Q: A tryptophan on one target helix has several binder side chains gathered around it. The target is a cyclic nucleotide-binding domain-containing protein from the Terrabacteria group, and its partner is a 65-residue minibinder.

Target: MTLTHDRRVELIGGCPLFHGLDAAGLAAVAAAAIEVEFPAERVIARQGEIGTGFFVVVDGTVRVIRDGIVVAHLGPGEFFGELSLLDGGPRVAQVVADGPSRCLALASWDFERVLREEPGVALSVLRVVAGRLREVTSDHRT

Starting binder: SINELAEREYETFKKWARKQGYAVWEELFWLKGAKFAQKYHAKLDTLPDEKSEFGFRLDFTLLPR

Backbone model:
């Protein structure tokens, strides 16, 4: 497990949910994340099960499968499981490692702890979510 | 051993997770194993295990400093 602090911050900061965080906020979220390695073909998330992790791909590729159909491949810097951090709801897709892969993972309980300890992070995330909601409610036609 | 400690910590974690309402343990099992490996500076391997409820078990080896 060898990611530098700066690399962890870079990966976390590239995720839209965290775009509004200042340096201290990014450091707090990055410190709460852990490196996880997956062998080829490991199921990382199962569709329909309650999700507990948010993952950013560091190395390798994962595939996203919905209702038995591959709908996407995610490579380094791409992420999945963001909604599980926010609401703890069921996974909308299965995610499987194509080959050996490494992810930076943030468990929902660690994220909750960060929000309680760093209220500024909570406010920043809330603003991102509000912005997304505003976009959805104002763009119905196209 | 490190693997006996991992099993004890996982059992404690499962009790906590059940109280939080989590019904699915595969994702939790993997995440907890990764966190354990980081905490104790250990290598984490997955081994096929038909007797495990997930079809695999986790194996930990302490790494040199």
């Amino acid at each position: 497990m060898t990611l530098t602090h700066d690399r962890r911050v870079e990966l976390i900061g590239g995720c839209p949910l965290f775009h509004g965080l200042d340096a201290a906020g990014l450091a707090a979220v990055a410190a709460a994340a852990i490196e996880v390695e997956f062998p080829a073909e490991r199921v990382i998330a199962r569709q329909g099960e309650i999700g507990t992790g948010f993952f950013v791909v560091v190395d390798g590729t994962v595939r996203v499968i919905r209702d038995g159909i591959v709908v996407a491949h995610l490579g380094p810097g791409e992420f999945f499981g963001e909604l599980s951090l926010l609401d703890g709801g069921p996974r909308v897709a299965q995610v499987v490692a194509d080959g050996p892969s490494r992810c930076l993972a943030l468990a929902s309980w660690d994220f909750e702890r960060v929000l309680r300890e760093e209220p500024g992070v909570a406010l920043s995330v809330l603003r991102v979510v509000a912005g997304r909601l505003r976009e959805v409610t104002s763009d119905h036609r196209t | 051993s490190i693997n006996e400690l991992a099993e004890r910590e996982y059992e404690t974690f499962k009790k906590w997770a059940r109280k939080q309402g989590y019904a699915v343990w595969e994702e939790l099992f993997w995440l907890k194993g990764a966190k354990f490996a980081q905490k104790y500076h250990a290598k984490l391997d997955t081994l096929p295990d038909e007797k495990s409820e997930f079809g695999f078990r986790l194996d930990f080896t302490l790494l040199p400093r």

How are the variants judged?

A: Structures and outcomes alike are computed predictions, not measurements. Each variant is compared with the parent sequence, meaning the best design so far. That tryptophan is target W109.

Q: Binder E27 rests on target G51, hydrogen-bonds to T52 and the G53 backbone, and forms a salt bridge with R91. Predict the direction in which E27Q shifts affinity.

A: Downward; predicted affinity drops, so E27 stays. The variant cannot be placed reliably on the target. Glutamine is similar in size but neutral, suggesting that the charge matters.

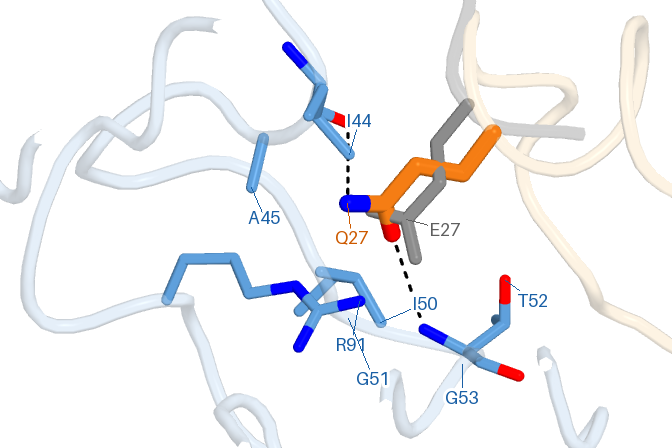
E27Q, with the old side chain gray, the new one orange, and target residues including G51, T52, G53 and R91 blue. Throughout, dashed lines are the polar contacts of just the one model drawn; the discussion ignores those that don't recur across predictions.

Q: Binder T46 only grazes target R42. In which direction does T46M push binding?

A: Upward, as modelled, and T46M joins the parent sequence. Methionine lies against target F38 and R42, probably because its longer nonpolar side chain reaches surface that threonine cannot.

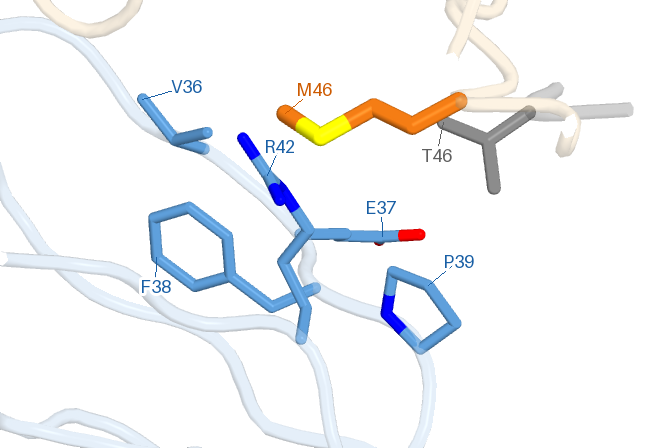
T46M beside target F38, P39 and R42.

Q: Binder K35 leans on target I34 and pairs with D110. Should K35L be considered a downgrade?

A: Yes, a large predicted downgrade. No dependable bound arrangement emerges. Leucine offers hydrocarbon but cannot form the salt bridge, which is the likely loss.

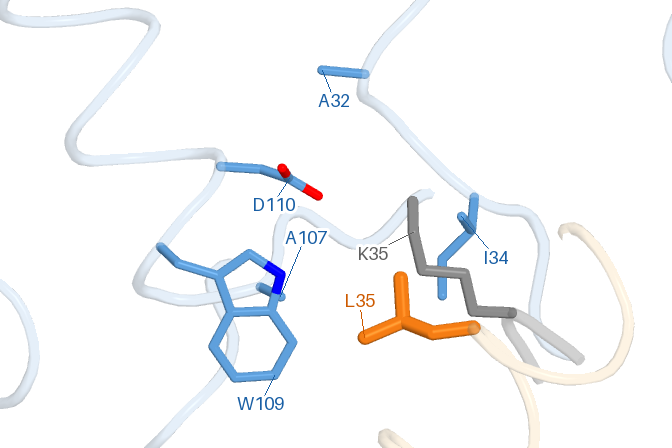
K35L beside target I34, W109 and D110.

Q: Binder W25, in a loop, just brushes target I50. Tell me if W25N compromises binding.

A: It doesn't; predicted binding strengthens, and W25N is carried forward. Asparagine hydrogen-bonds to the backbone of target I50. That bond apparently outweighs the contacts lost between binder M46 and target F38, and between binder F56 and target R42.

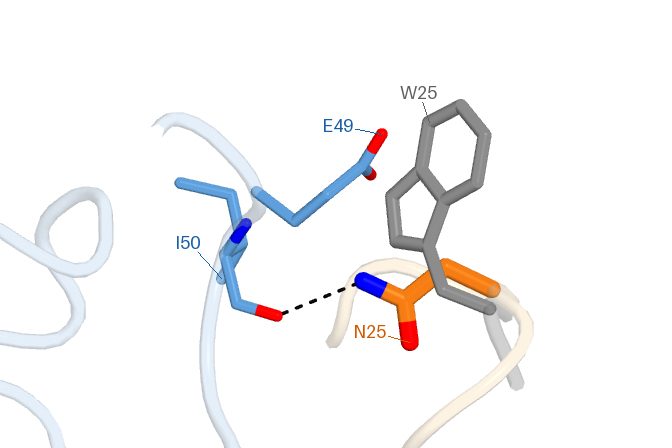
W25N beside target E49 and I50.

Q: Binder E27 still meets target G51, the T52 and G53 backbone, and R91. Is E27F likely to strengthen binding?

A: No, it is predicted to weaken it greatly. The binder's placement becomes uncertain. A bulky ring presumably suits this polar spot poorly, replacing neither the hydrogen bonds nor the charge.

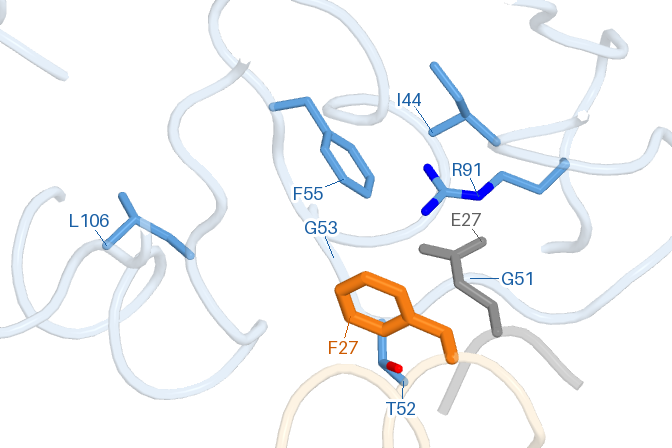
E27F among target G51, T52, G53 and R91.

Q: Binder L31, on the second helix, sits against target T52 and W109. Predict how L31A shifts affinity.

A: Downward; computed affinity falls steeply. There is no trustworthy complex to inspect, but trimming leucine to a methyl group probably leaves a gap beside the target's tryptophan.

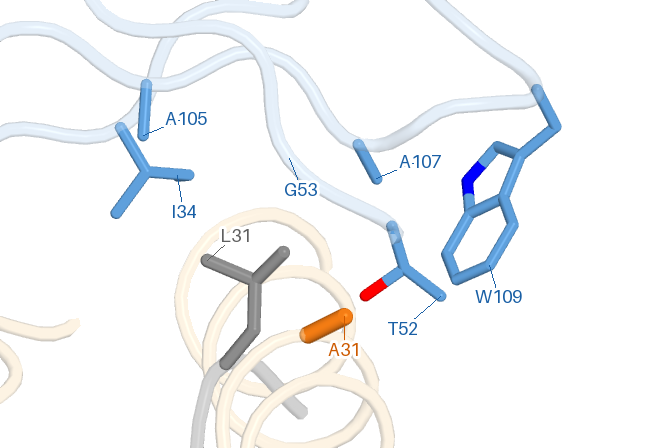
L31A beside target T52, A107 and W109.

Q: Binder M46, on the first strand, now rests on target R42. Which way does M46D push binding?

A: Far downward in the prediction, leaving no reliable placement. An acid near arginine might look attractive, but the position seems to need methionine's reach and nonpolar surface.

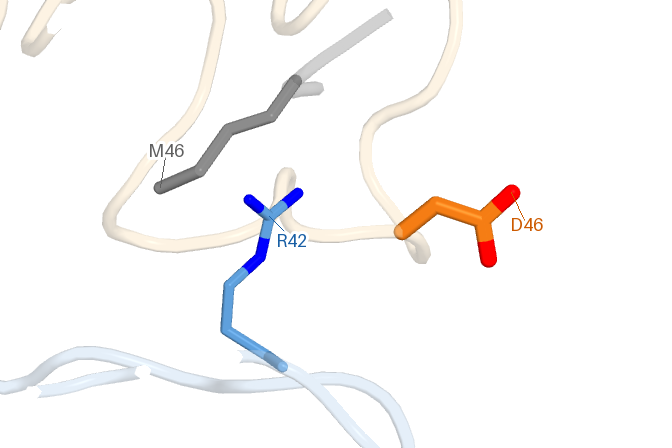
M46D laid onto the earlier design's pose, near target R42.

Q: Binder F56, on the second strand, only skims target R42. Would F56D count as a downgrade?

A: Yes, a severe one is predicted, and the bound arrangement is unclear. So light a contact hardly explains this; the ring may also support the binder's own fold.

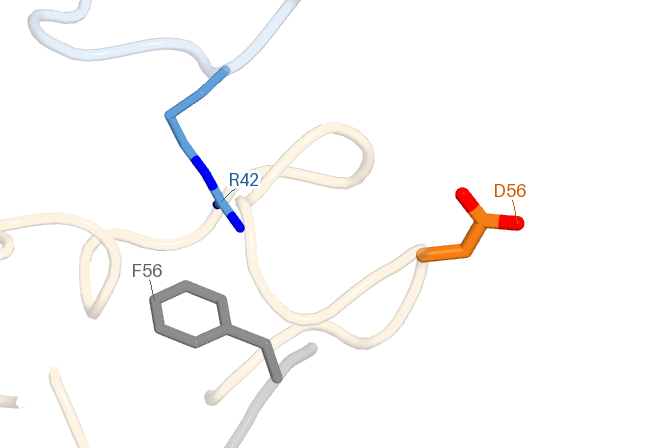
F56D laid onto the earlier design's pose, near target R42.

Q: Binder Q38 lies against target I34. Tell me if Q38M compromises binding.

A: Yes, modelled binding is compromised. Methionine still meets target I34, and binder F56 even regains its packing against target R42, so the contacts do not account for the decline.

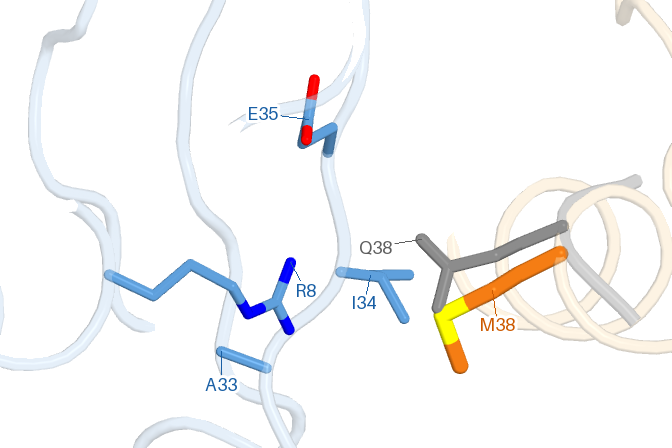
Q38M beside target R8, A33, I34 and E35.

Q: Binder F13, on the first helix, touches target W109. Is F13W likely to strengthen binding?

A: No, much weaker binding is expected. The new ring still meets target W109, and binder Q38 gains a hydrogen bond to the target A33 backbone. However, binder Y22 loses its contact with target S108 and its bond to E112, while binder A23 leaves target I50. The larger ring may displace that binder loop.

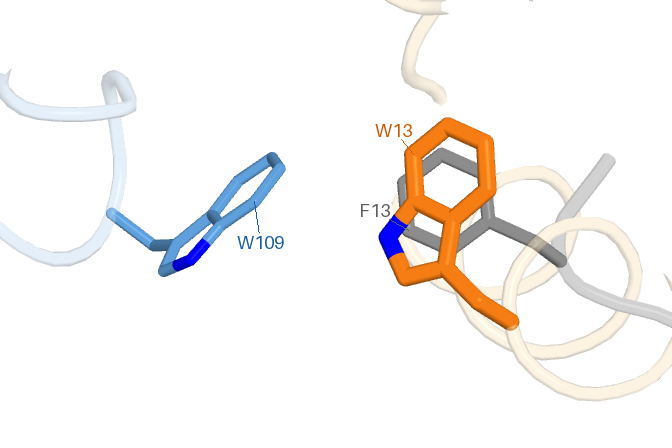
F13W beside target W109.

Q: Binder L28 also rests on target W109. Predict the direction in which L28F shifts affinity.

A: Neither direction; predicted affinity is about the same, and the parent sequence keeps L28. Phenylalanine meets target W109 too, so either hydrophobic side chain seems adequate.

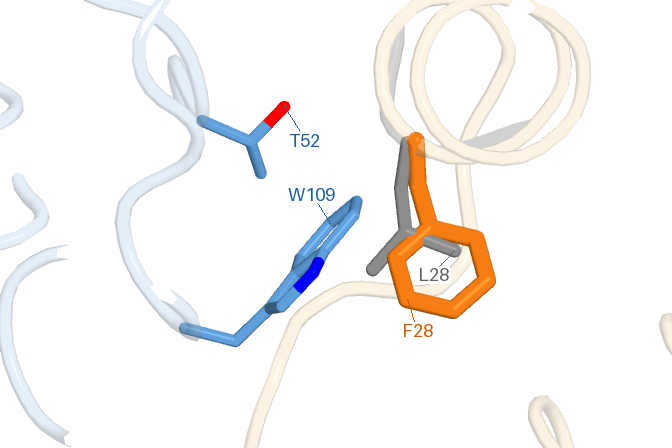
L28F beside target T52 and W109.

Q: Binder K35 lies along target I34 and D110, forming a salt bridge with the latter. In which direction does K35W push binding?

A: Downward, by prediction. Tryptophan keeps the contact with target I34, and binder A34 gains one with target V36, but the salt bridge goes and binder Y22 leaves target S108. As with leucine, nonpolar bulk seems a poor substitute for the charge.

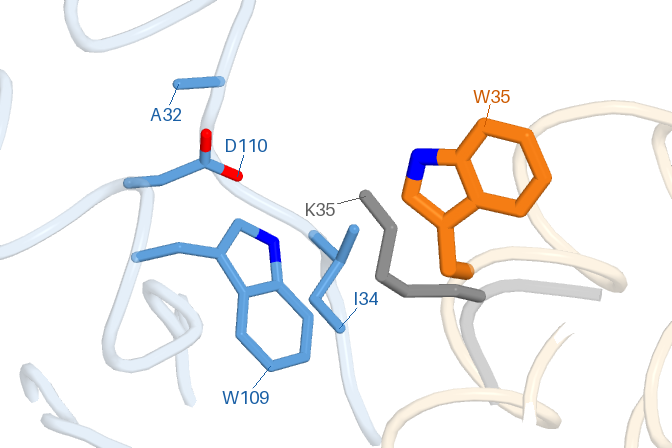
K35W beside target I34, W109 and D110.

Q: Binder Y22 sits against target S108, W109 and E112, and hydrogen-bonds to E112. Is Y22F a downgrade from the parent sequence?

A: No, essentially a lateral move in the prediction, and Y22 stays. Phenylalanine packs against the same residues without the hydrogen bond, suggesting that the hydroxyl adds little.

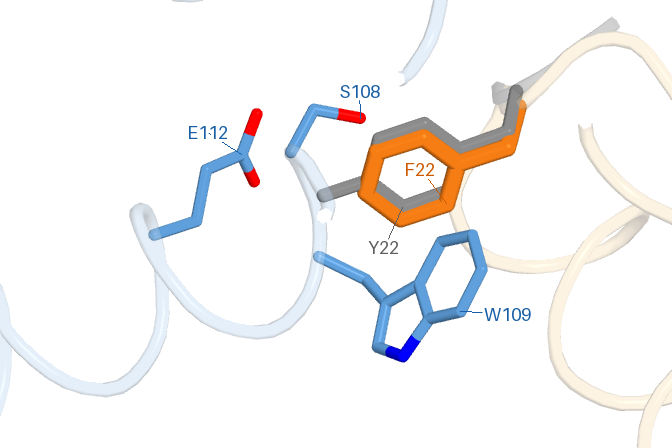
Y22F beside target S108, W109 and E112.

Q: Back at binder M46, which leans on target R42, tell me if M46I compromises binding.

A: Yes, predicted binding suffers badly. Isoleucine scarcely reaches target R42. Hydrophobicity alone appears insufficient: threonine, aspartate and isoleucine all lack methionine's long, unbranched chain.

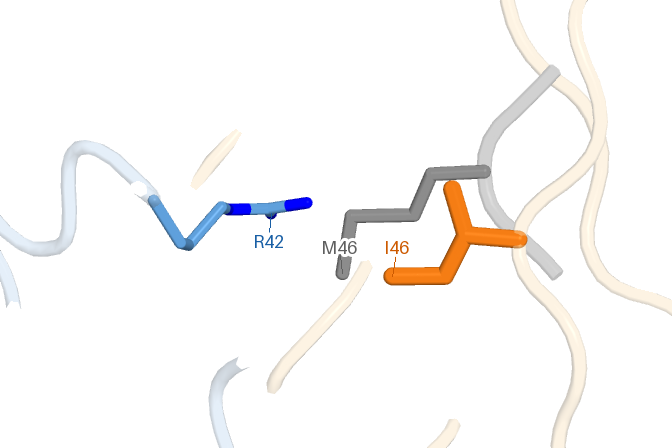
M46I beside target R42.

Q: Binder L28 presents a nonpolar surface to target W109. Is L28N likely to strengthen binding?

A: No, it is expected to weaken it sharply. Asparagine touches target T52 and W109 and hydrogen-bonds to T52, while binder Q38 bonds to the target A33 backbone. Yet binder K35 loses its salt bridge, and binder Y22 and A23 part from target S108 and I50, respectively. A polar group here may unsettle the surrounding fit.

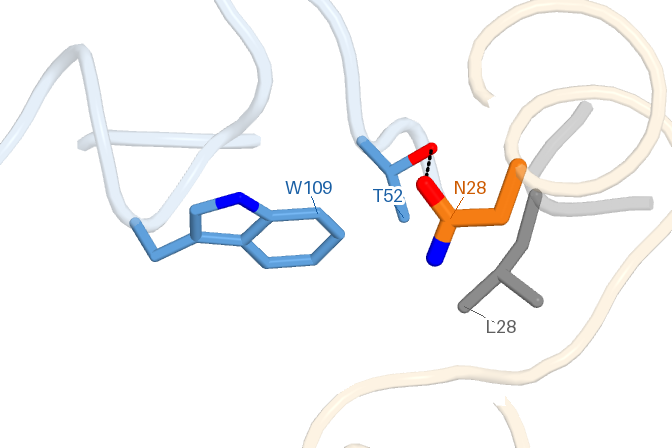
L28N beside target T52 and W109.

Q: Binder E26, at the start of the second helix, forms a salt bridge with target R46. Predict how E26G shifts affinity.

A: Downward, by a wide computed margin. Glycine makes no lasting contact, and binder W30 leaves target I44. Binder E27 and L28 settle against target T52 and binder Q38 bonds to the target A33 backbone, but these apparently cannot replace the salt bridge. Glycine may also loosen the helix.

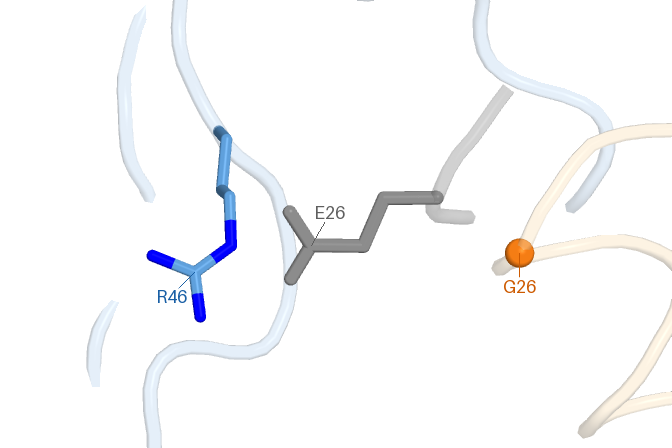
E26G beside target R46.

Q: The ring of binder Y22 meets target S108, W109 and E112. Which way does Y22K push binding?

A: Downward, as modelled. Lysine finds no steady partner, binder F13 and W16 leave target W109, and binder A23 leaves target I50, although binder M46 and F56 pick up target F38 and R42, respectively. Since phenylalanine is tolerated, an aromatic ring probably helps organize this side of the interface.

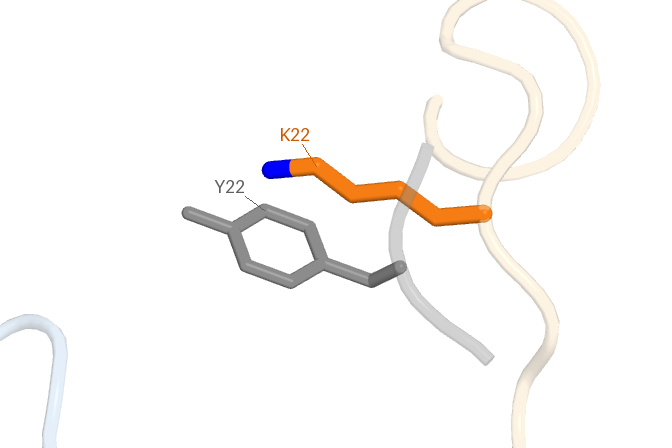
Y22K with the old binder laid onto the new pose and no target residue close enough to draw.

Q: Binder E26 pairs with target R46 in the parent sequence. Should E26S be considered a downgrade?

A: Yes, a major predicted downgrade. Serine merely brushes target E49, and binder Y22 loses target S108. With both serine and glycine faring poorly, the missing salt bridge is the likeliest shared cause.

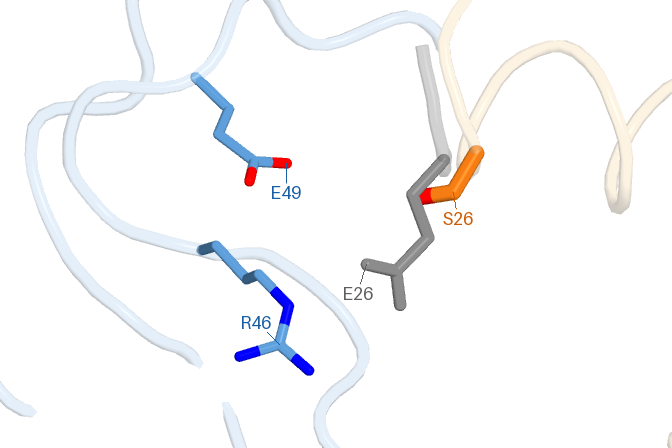
E26S beside target R46 and E49.

Q: Binder W30 spreads across target V36, F38, I44 and F55. Tell me if W30V compromises binding.

A: It doesn't; predicted binding strengthens, and W30V is kept. Valine only grazes target V36 and F38, but binder A34 now meets target I34 and V36, and binder M46 regains target F38, while binder Q38 leaves target I34. The smaller side chain may let its neighbours settle closer.

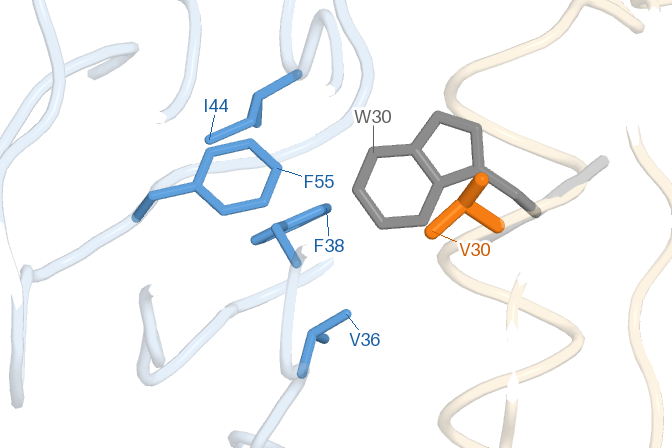
W30V beside target V36, F38, I44 and F55.

Q: Which design is best overall?

A: The one combining the replacements T46M, W25N and W30V. It ranks far above the start, and its interface is predicted with confidence.

Final binder: SINELAEREYETFKKWARKQGYAVNEELFVLKGAKFAQKYHAKLDMLPDEKSEFGFRLDFTLLPR

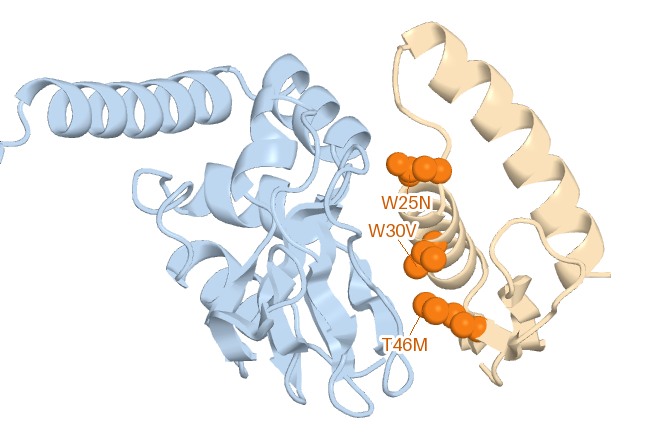
The whole final complex, with the target pale blue, the binder pale orange, and side chains that differ from the start as orange spheres.

Q: What does this target want from a binder?

A: The predictions favor a helix carrying complementary charges: binder E26 for target R46, binder E27 for target R91 and the T52 and G53 backbone, and binder K35 for target D110. Every uncharged replacement tried at these positions fares worse.

Around target W109 they favor well-fitted nonpolar side chains on the binder: phenylalanine at 13, tyrosine or phenylalanine at 22, leucine or phenylalanine at 28, and leucine at 31. Binder W16 also sits there, though no variant tests it. Elsewhere on the binder, they favor asparagine at 25 to bond with the target I50 backbone, a compact valine over tryptophan at 30, glutamine over methionine at 38, and M46 and F56 against target R42.

They disfavor enlarging binder F13, shrinking L31, putting lysine at 22 or asparagine at 28, using a short or branched side chain at 46, and offering target R42 an aspartate from binder position 46 or 56 in place of nonpolar packing.